# Mutating a nanobody against a Streptomyces DUF4232 domain-containing protein

Target, a DUF4232 domain-containing protein from Streptomyces: TTEGRGRPPCRPANHLAKITEAPHSAGHHHYRVTLTAPRGYASCTLAGSPVDVRFSRDGKDSGLRAGRYGKQGHKVVLKYGHPVHFDIQVPTDARQVRADEVGFTLRAPGGEIPGTSFADGKLRVARGTLVGPVRAG

Starting nanobody binder, numbered sequentially along the chain: QVQLQESGGGLVQPGGSLRLSCAASGTIFSLNKMGWYRQAPGKERELVASITAIGFTNYAESVEGRFTISRDNVKNTLYLQMNSLKPEDTAMYYCRDRGTNSWGQGTQVTVSS

The predicted pose of the binder on its target:
Amino acid sequence: TTEGRGRPPCRPANHLAKITEAPHSAGHHHYRVTLTAPRGYASCTLAGSPVDVRFSRDGKDSGLRAGRYGKQGHKVVLKYGHPVHFDIQVPTDARQVRADEVGFTLRAPGGEIPGTSFADGKLRVARGTLVGPVRAG
Amino acid sequence: QVQLQESGGGLVQPGGSLRLSCAASGTIFSLNKMGWYRQAPGKERELVASITAIGFTNYAESVEGRFTISRDNVKNTLYLQMNSLKPEDTAMYYCRDRGTNSWGQGTQVTVSS
């Protein structure tokens, strides 16, 4: 195409997201949501923390929602072989709820990306859970 | 409104194979992330496999290499090919449309000699 400028925003259907545990700190449990692109997928952009973040177990919404932290304007590129991630910080001093699924809305420099993304993996979450901005790696 | 109907379950010997199907109606199937879950008696339901609209898959560790999830967006059907079945795979298997959080009624898989 004489195609538009830049890379398109990443669409939810075009990536896999997995949750893994990260080293914990005093006062917080940490998890990482890693997004990977399928082979042959054109590169795409993301920026900032996801919004509308919710946590489910066996398909049942916990009712907990995450806020966000960190700088929201840094653009990253997702492409095959070049994953991106965002982190989840969970306070340890509040009641923990088990979850196996995180639903979220990704963002790009132009705003929210339509559709819901899902990440799979076991975690424990609580009131006050925050998610960070997407970063390369 | 989404309606999901599983089929293909049954009794099979260890090491055998089954192919589960999930027919979907009342949704735009080609846009929805789909998954298979299972629940053994007395246990919590667990994710077995998921697939995005364009075919990107994810598997539970316990089934990786043995099970294959696939979809046919023309027929609006989700499949689970289960090979090298073990008694531990005995469970009710459910399909789920993650976009609408809809579930089927389930199909029983029993693996015993």
């Amino acid at each position: 195409t004489t195609e538009g400028r830049g890379r398109p925003p990443c669409r939810p259907a075009n990536h896999l997201a997995k949750i893994t545990e990260a080293p914990h700190s005093a006062g917080h449990h940490h998890y990482r949501v890693t997004l990977t692109a399928p082979r042959g997928y054109a590169s795409c952009t993301l920026a900032g923390s996801p919004v509308d973040v919710r946590f489910s177990r066996d398909g049942k919404d916990s009712g907990l929602r995450a806020g966000r932290y960190g700088k929201q304007g840094h653009k990253v590129v997702l492409k095959y072989g070049h994953p991106v991630h965002f982190d989840i910080q969970v306070p340890t001093d509040a009641r923990q709820v088990r979850a196996d699924e995180v639903g979220f809305t990704l963002r790009a420099p132009g705003g929210e990306i339509p559709g819901t993304s899902f990440a799979d993996g076991k975690l424990r979450v609580a009131r006050g859970t925050l998610v960070g901005p997407v970063r390369a790696g | 409104q989404v309606q999901l109907q599983e089929s293909g379950g049954g009794l099979v010997q260890p090491g055998g194979s089954l192919r589960l199907s999930c027919a979907a109606s009342g949704t735009i199937f080609s846009l929805n992330k789909m998954g298979w879950y299972r629940q053994a008696p007395g246990k919590e339901r667990e994710l077995v496999a998921s697939i995005t609209a364009i075919g990107f898959t994810n598997y539970a560790e316990s089934v990786e290499g043995r099970f294959t999830i696939s979809r046919d967006n023309v027929k609006n059907t989700l499949y689970l090919q289960m090979n090298s079945l073990k008694p531990e795979d005995t469970a009710m298997y459910y399909c789920r449309d993650r976009g609408t959080n809809s579930w089927g009624q389930g199909t029983q898989v029993t693996v015993s000699s």

All structures and binding changes described here were computed predictions, not laboratory measurements.

## CDR3 and its neighbours in CDR2

Candidate 1 combined the binder mutations p.Ser50Leu, p.Arg98Tyr and p.Asn101Thr. Binder Ser50 had grazed target Asp120, while binder Arg98 had formed salt bridges with target Glu101 and Asp120 and rested against target Phe118. Binder Asn101 had hydrogen-bonded to the backbone of target Gly59.

Predicted affinity was lower than for the parent sequence, here the starting design, which was retained. The complex could not be modelled reliably. Losing a positive charge beside acidic residues was a plausible cause, although no mutation was isolated.

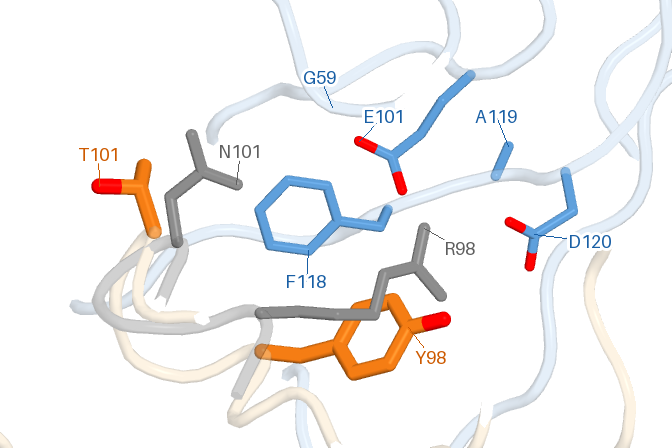
Binder p.Arg98Tyr and p.Asn101Thr near target Gly59, Glu101, Phe118 and Asp120, with old side chains gray, new ones orange and target residues blue. Each close-up shows one of several predicted models, with close polar atoms joined by dashes; the text goes by what most predictions agree on, which may be fewer bonds.

Candidate 2 carried p.Arg96Tyr, replacing a CDR3 arginine that had formed a salt bridge with target Glu101. Modelled recognition of the target was poorer than in the parent sequence, and the mutation was dropped. No dependable binding geometry emerged, probably because neutral tyrosine could not replace the charge pairing.

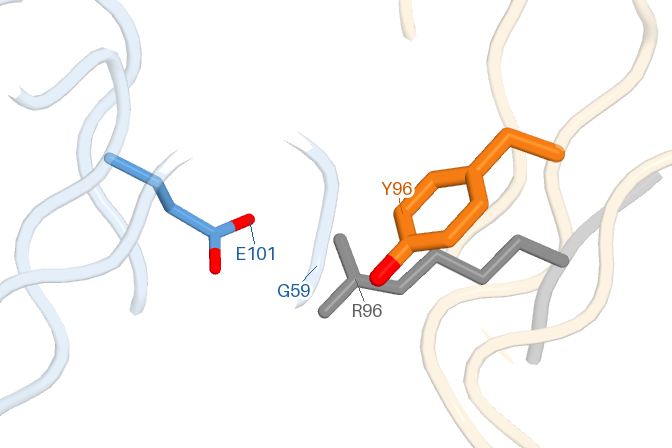
Binder p.Arg96Tyr beside target Gly59 and Glu101.

Candidate 3 brought together p.Thr57Ala, p.Asn58Arg and p.Arg98Lys. Binder Thr57 had brushed target Leu16, and binder Asn58 had leaned on that leucine while hydrogen-bonding to target Lys18. Binder Arg98 had engaged target Glu101, Asp120 and Phe118.

The predicted call was reduced binding, so the parent sequence stayed. The binder's placement was uncertain. Arginine at position 58 may have repelled target Lys18, or lysine at 98 may have lacked arginine's reach and hydrogen-bonding breadth.

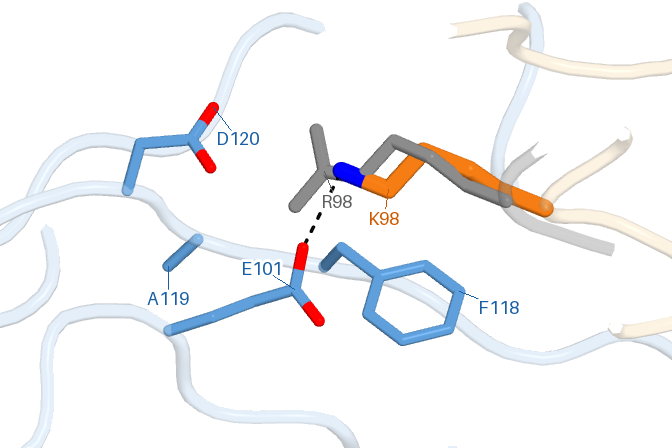
Binder p.Arg98Lys with target Glu101, Phe118 and Asp120.

## CDR2 and the target loops around Ala13 and Tyr41

Candidate 4 carried p.Ile54Val, shortening a CDR2 side chain that had rested against target Asn14. According to the structural model, it increased binding, and it became the parent sequence. Binder Val54 made only glancing contact with target Ala13 and Tyr41. The smaller residue may have eased the fit, but these contacts did not explain the gain.

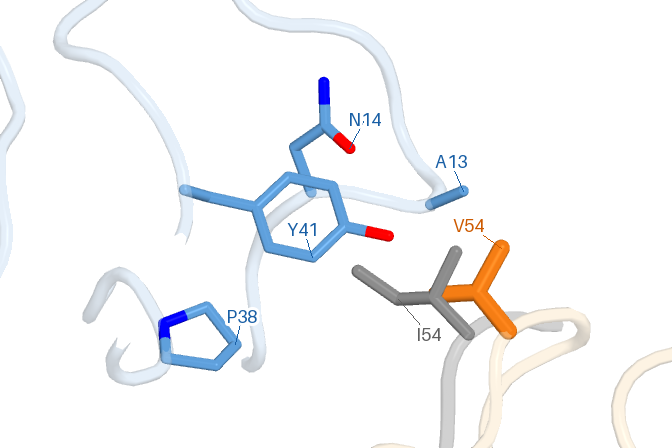
Binder p.Ile54Val among target Ala13, Asn14, Pro38 and Tyr41.

Candidate 5 combined p.Phe56Met, p.Tyr59Trp and p.Arg96Glu. Binder Phe56 had lain against target Pro38 and Tyr41, binder Tyr59 had lacked a consistent partner, and binder Arg96 had paired with target Glu101.

On this prediction, the mutations would make binding far weaker, and they were discarded. No trustworthy complex was obtained. The charge reversal facing target Glu101 was the chief suspect, though this candidate could not separate it from the CDR2 changes.

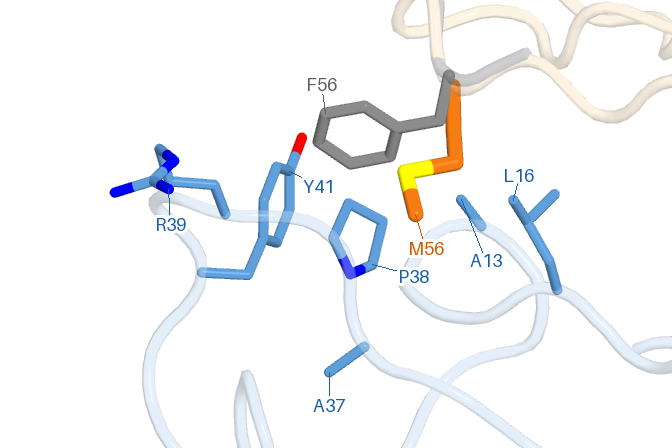
Binder p.Phe56Met, laid onto the parent sequence's pose, near target Leu16, Pro38 and Tyr41.

Candidate 6 introduced p.Thr52Phe, p.Tyr59Lys and p.Asn101Leu. Binder Thr52 had lightly touched target Ala13, His15 and Leu16. Binder Tyr59 had made no steady contact, and binder Asn101 had bonded to the backbone of target Gly59.

Relative to the parent sequence, the set seemed in the model to strongly disfavor complex formation, and it was not kept. The interface was left unresolved. Phenylalanine may have crowded the target loop, and leucine's side chain could not supply a hydrogen bond; either could have contributed.

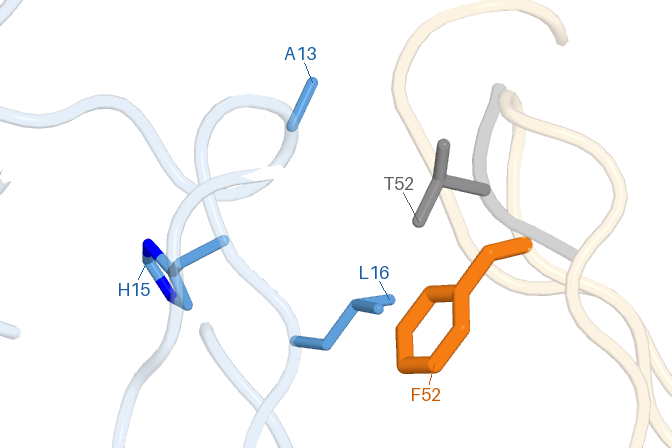
Binder p.Thr52Phe beside target Ala13, His15 and Leu16.

## CDR3 at target Glu101 and Gly59

Candidate 7 tested p.Arg96Glu alone, at the arginine that had bridged to target Glu101. Predicted affinity was far lower than for the parent sequence, which remained in place. No reliable arrangement was found, consistent with an attraction becoming a repulsion between carboxylates. This mutation was therefore enough to cause a large loss like that of candidate 5.

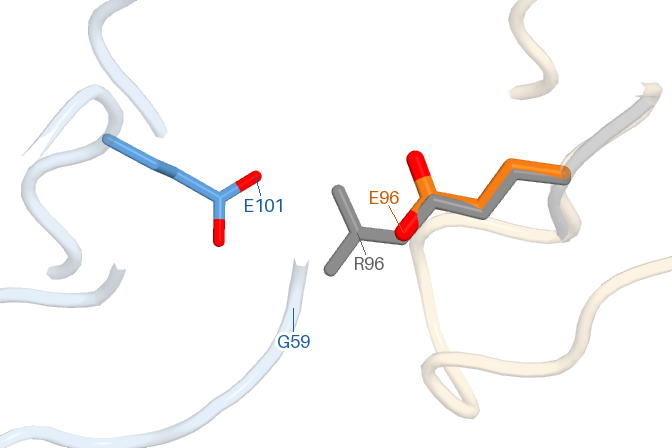
Binder p.Arg96Glu, laid onto the parent sequence's pose, with target Gly59 and Glu101.

Candidate 8 carried p.Asn101Gln, lengthening the binder residue that had hydrogen-bonded to the backbone of target Gly59. Computed recognition was much poorer than in the parent sequence, and the mutation was set aside. The new contacts could not be established. Glutamine kept the amide but added a methylene, so the loss suggested that this position depended on precise reach as well as polarity.

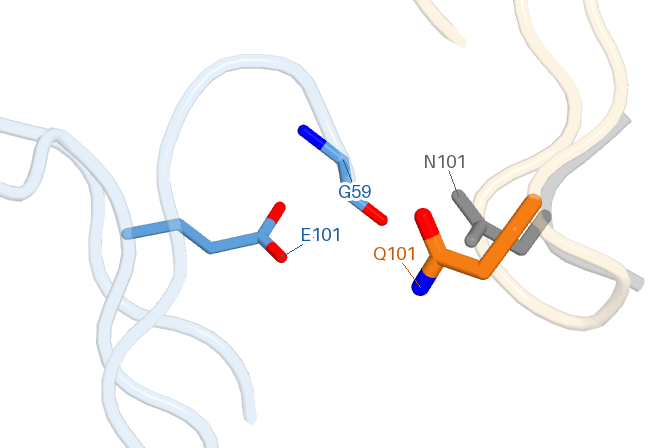
Binder p.Asn101Gln near target Gly59 and Glu101.

Candidate 9 revisited p.Arg96Tyr, now alongside binder Val54, again replacing a salt-bridge partner of target Glu101. The predicted call was greatly reduced binding, leaving the parent sequence unchanged. Once more the binder had no convincing placement. Losses with both a neutral aromatic and an acidic residue pointed to a need for positive charge here.

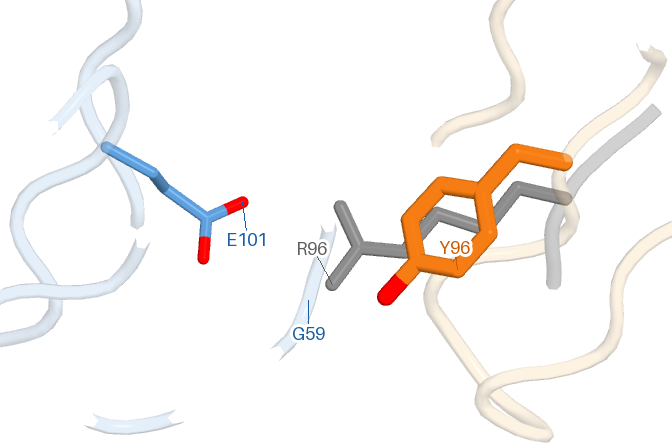
Binder p.Arg96Tyr with target Gly59 and Glu101.

## CDR1 at target Phe118 and CDR2 at target Leu16

Candidate 10 carried p.Lys33Pro in CDR1. Binder Lys33 had hydrogen-bonded to the backbone of target Phe118 in the starting design, but only skimmed that residue in the parent sequence.

According to the structural model, the mutation increased binding, and it was carried forward with Val54. Binder Pro33 packed against target Phe118. Its compact, nonpolar ring probably suited the aromatic surface better than a flexible, charged lysine, and may also have stiffened the loop.

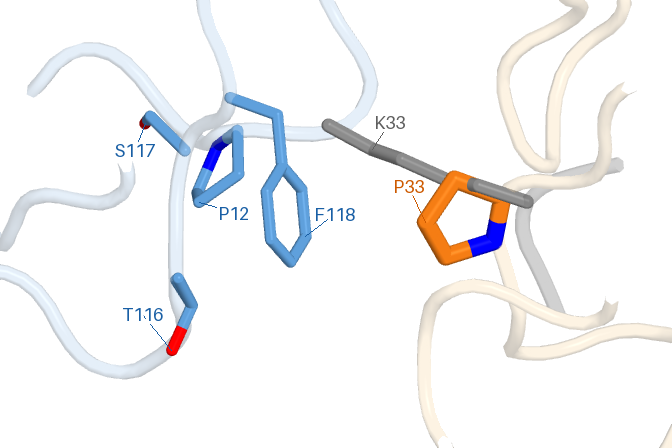
Binder p.Lys33Pro near target Pro12, Thr116, Ser117 and Phe118.

Candidate 11 tested p.Thr57Ala alone, at a CDR2 residue that had brushed target Leu16. On this prediction, it would make binding stronger, so Ala57 joined Pro33 and Val54 in the parent sequence. Alanine touched target Leu16 just as faintly, leaving the gain unexplained by contacts. The same mutation had appeared in candidate 3, a reminder that a losing combination can contain a change that helps in another setting.

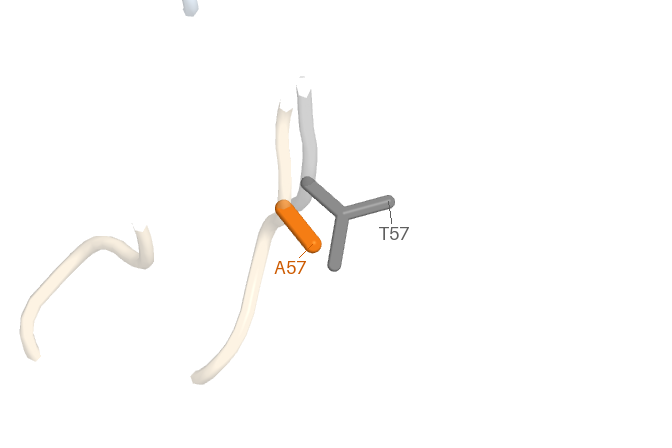
Binder p.Thr57Ala, with no target residue close enough to be drawn.

Candidate 12 combined p.Thr52Val, p.Phe56Gly and p.Asn101Asp. In the parent sequence, binder Thr52 had sat against target Ala13 and hydrogen-bonded to its backbone. Binder Phe56 had covered target Asn14, Leu16, Pro38 and Tyr41, and binder Asn101 had bonded to the backbone of target Gly59.

Relative to the parent sequence, the combination was predicted to strongly disfavor complex formation, and it was dropped. Binder Val52 now rested on target Leu16, without the hydrogen bond. Binder Gly56 scarcely reached that leucine, and binder Asp101 only grazed target Gly59.

Elsewhere, binder Val54 shifted from target Ala13 to Pro38. New hydrogen bonds linked binder Ser50 to target Asp120 and binder Asn58 to the backbone of target Ala17. These apparently could not offset the lost packing and polar contacts, though no single mutation could be blamed.

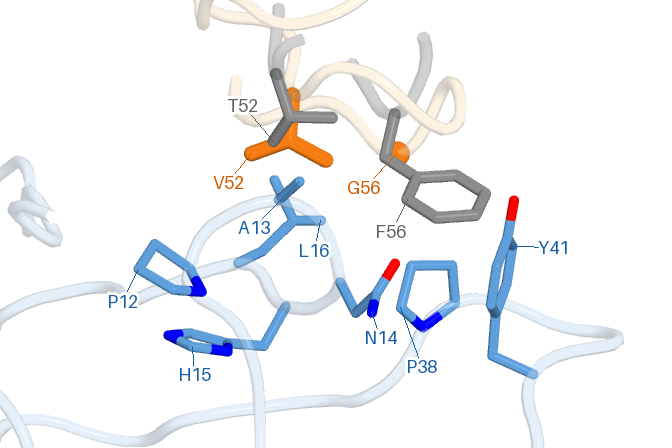
Binder p.Thr52Val and p.Phe56Gly among target Ala13, Asn14, Leu16, Pro38 and Tyr41.

## CDR3 at target Glu101, Phe118 and Asp120

Candidate 13 carried p.Arg98Thr. The binder's arginine had formed salt bridges with target Glu101 and Asp120 while lying against target Phe118. Predicted affinity was far lower than for the parent sequence, which was retained. The model gave no credible complex. Threonine was presumably too short to span this site, and it offered no charge to the acidic residues.

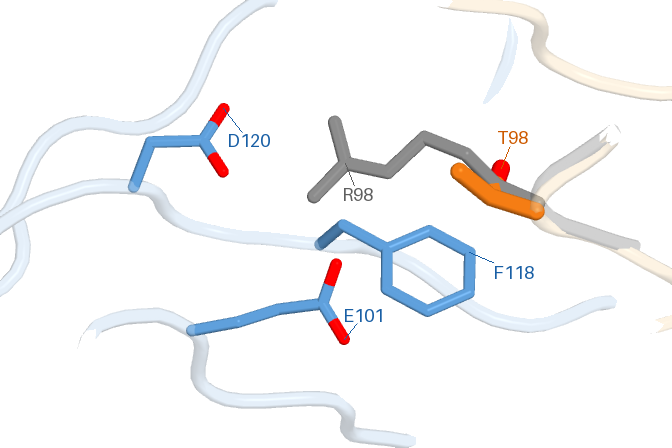
Binder p.Arg98Thr, laid onto the parent sequence's pose, with target Glu101, Phe118 and Asp120.

Candidate 14, p.Arg98Phe, replaced the same partner of target Glu101, Asp120 and Phe118 with an aromatic residue. Modelled recognition was much poorer than in the parent sequence, and the mutation was discarded. Its binding geometry remained uncertain. A ring could in principle have packed against target Phe118, so the result suggested that bulk could not substitute for the salt bridges.

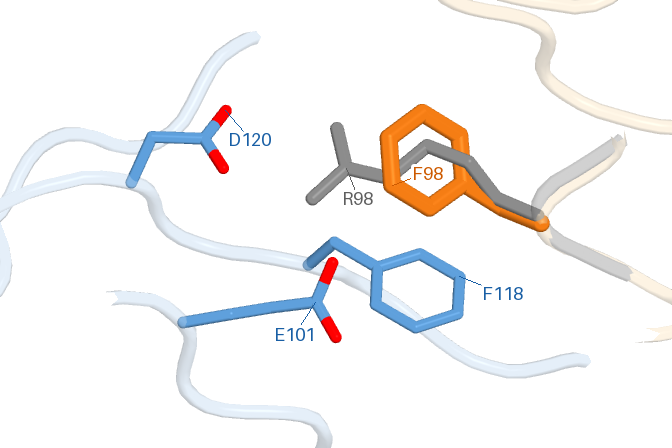
Binder p.Arg98Phe, laid onto the parent sequence's pose, beside target Glu101, Phe118 and Asp120.

## The CDR2 tip at target Ala13

Candidate 15 carried p.Val54Leu, enlarging a residue that had rested on target Ala13. The predicted call was essentially no change in binding, and valine stayed. Binder Leu54 lay against the same alanine, so the extra hydrophobic bulk seemed to find nothing further to engage.

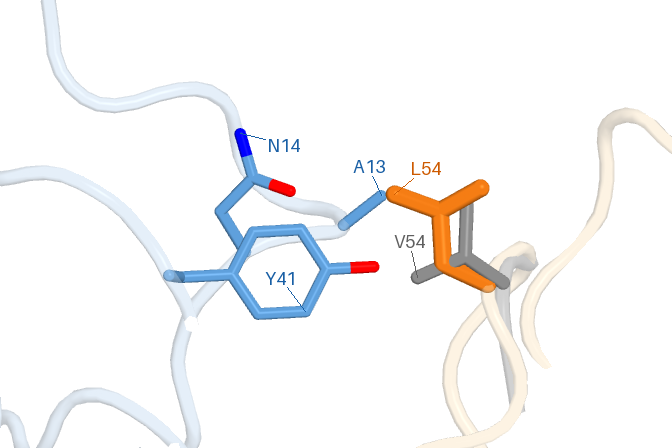
Binder p.Val54Leu near target Ala13, Asn14 and Tyr41.

Candidate 16 combined p.Val54Asp, p.Ala57His and p.Asn101Arg. Binder Val54 had packed against target Ala13, binder Ala57 had skimmed target Leu16, and binder Asn101 had bonded to the backbone of target Gly59.

According to the structural model, the set sharply decreased binding, and it was not adopted. No interface could be assigned with confidence. Replacing binder Asn101 was a likely contributor, given the glutamine result, although burying a charge at position 54 could also have been costly.

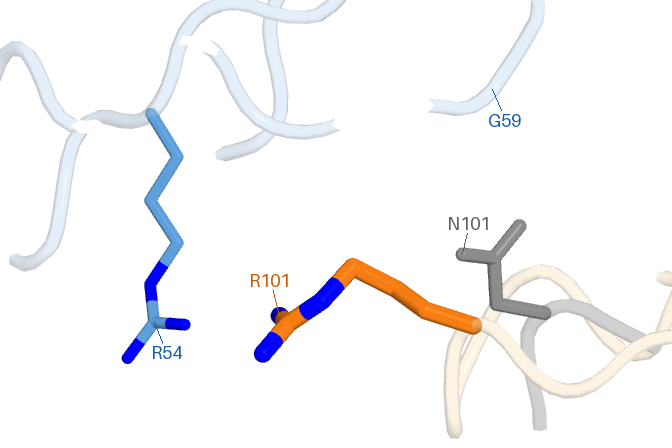
Binder p.Asn101Arg beside target Arg54 and Gly59.

Candidate 17 combined p.Val54Thr, p.Phe56Val and p.Ala57Tyr. Binder Val54 had rested on target Ala13, and binder Phe56 on target Asn14, Leu16, Pro38 and Tyr41. Binder Ala57 had only brushed target Leu16.

Relative to the parent sequence, the set seemed in the model to favor complex formation, and all three mutations were kept. Binder Thr54 retained the packing on target Ala13 and hydrogen-bonded to its backbone and to target Asn14. Its own backbone also bonded to target Tyr41. Binder Val56 kept phenylalanine's partners and added target His15, while binder Tyr57 still only grazed target Leu16.

Threonine offered a valine-like shape with a hydroxyl suited to the loop's polar groups, and the smaller residue at 56 may have let CDR2 settle closer. The credit could not be divided among the mutations.

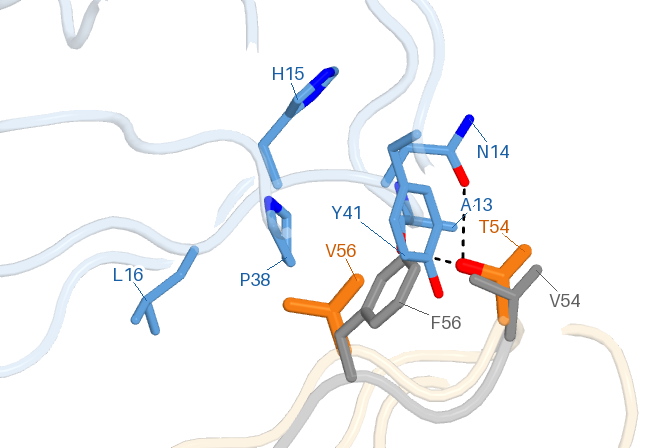
Binder p.Phe56Val and p.Val54Thr among target Ala13, Asn14, His15, Leu16, Pro38 and Tyr41.

## The whole interface

Candidate 17 was the best design overall, with a confidently modelled interface and far better predicted binding than the start. It differed from the start by p.Lys33Pro, p.Ile54Thr, p.Phe56Val and p.Thr57Tyr.

Final sequence: QVQLQESGGGLVQPGGSLRLSCAASGTIFSLNPMGWYRQAPGKERELVASITATGVYNYAESVEGRFTISRDNVKNTLYLQMNSLKPEDTAMYYCRDRGTNSWGQGTQVTVSS

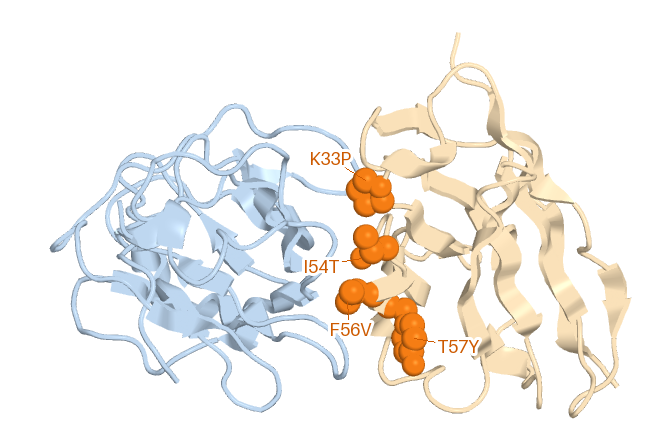
The final complex, with the target pale blue, the binder pale orange and the side chains that differ from the start as orange spheres.

The predictions favored a CDR3 that kept Arg96 against target Glu101, Arg98 across target Glu101, Asp120 and Phe118, and Asn101 at the backbone of target Gly59. Every candidate that altered one of these binder residues fared worse. Changes to avoid included removing either arginine's positive charge and lengthening the asparagine, even to glutamine.

In CDR1 and CDR2, the predictions favored compact side chains at the packing sites: binder Pro33 against target Phe118 and, as part of a combination, binder Thr54 and Val56 against the target loops bearing Ala13 and Tyr41. Extra hydrophobic bulk at binder position 54 brought no benefit, and position 57 showed no clear size preference. Binder Thr52 and Asn58 supplied hydrogen bonds to target Ala13 and Lys18, respectively, and seemed worth keeping, though neither was mutated alone.

The binder's framework, never varied, completed the modelled interface: Glu44 paired with target Arg57 and Arg98, Arg45 paired with target Asp58, and Leu47 rested on target Asp120. Overall, the predictions favored preserving the complementary charges while refining the fit of CDR1 and CDR2.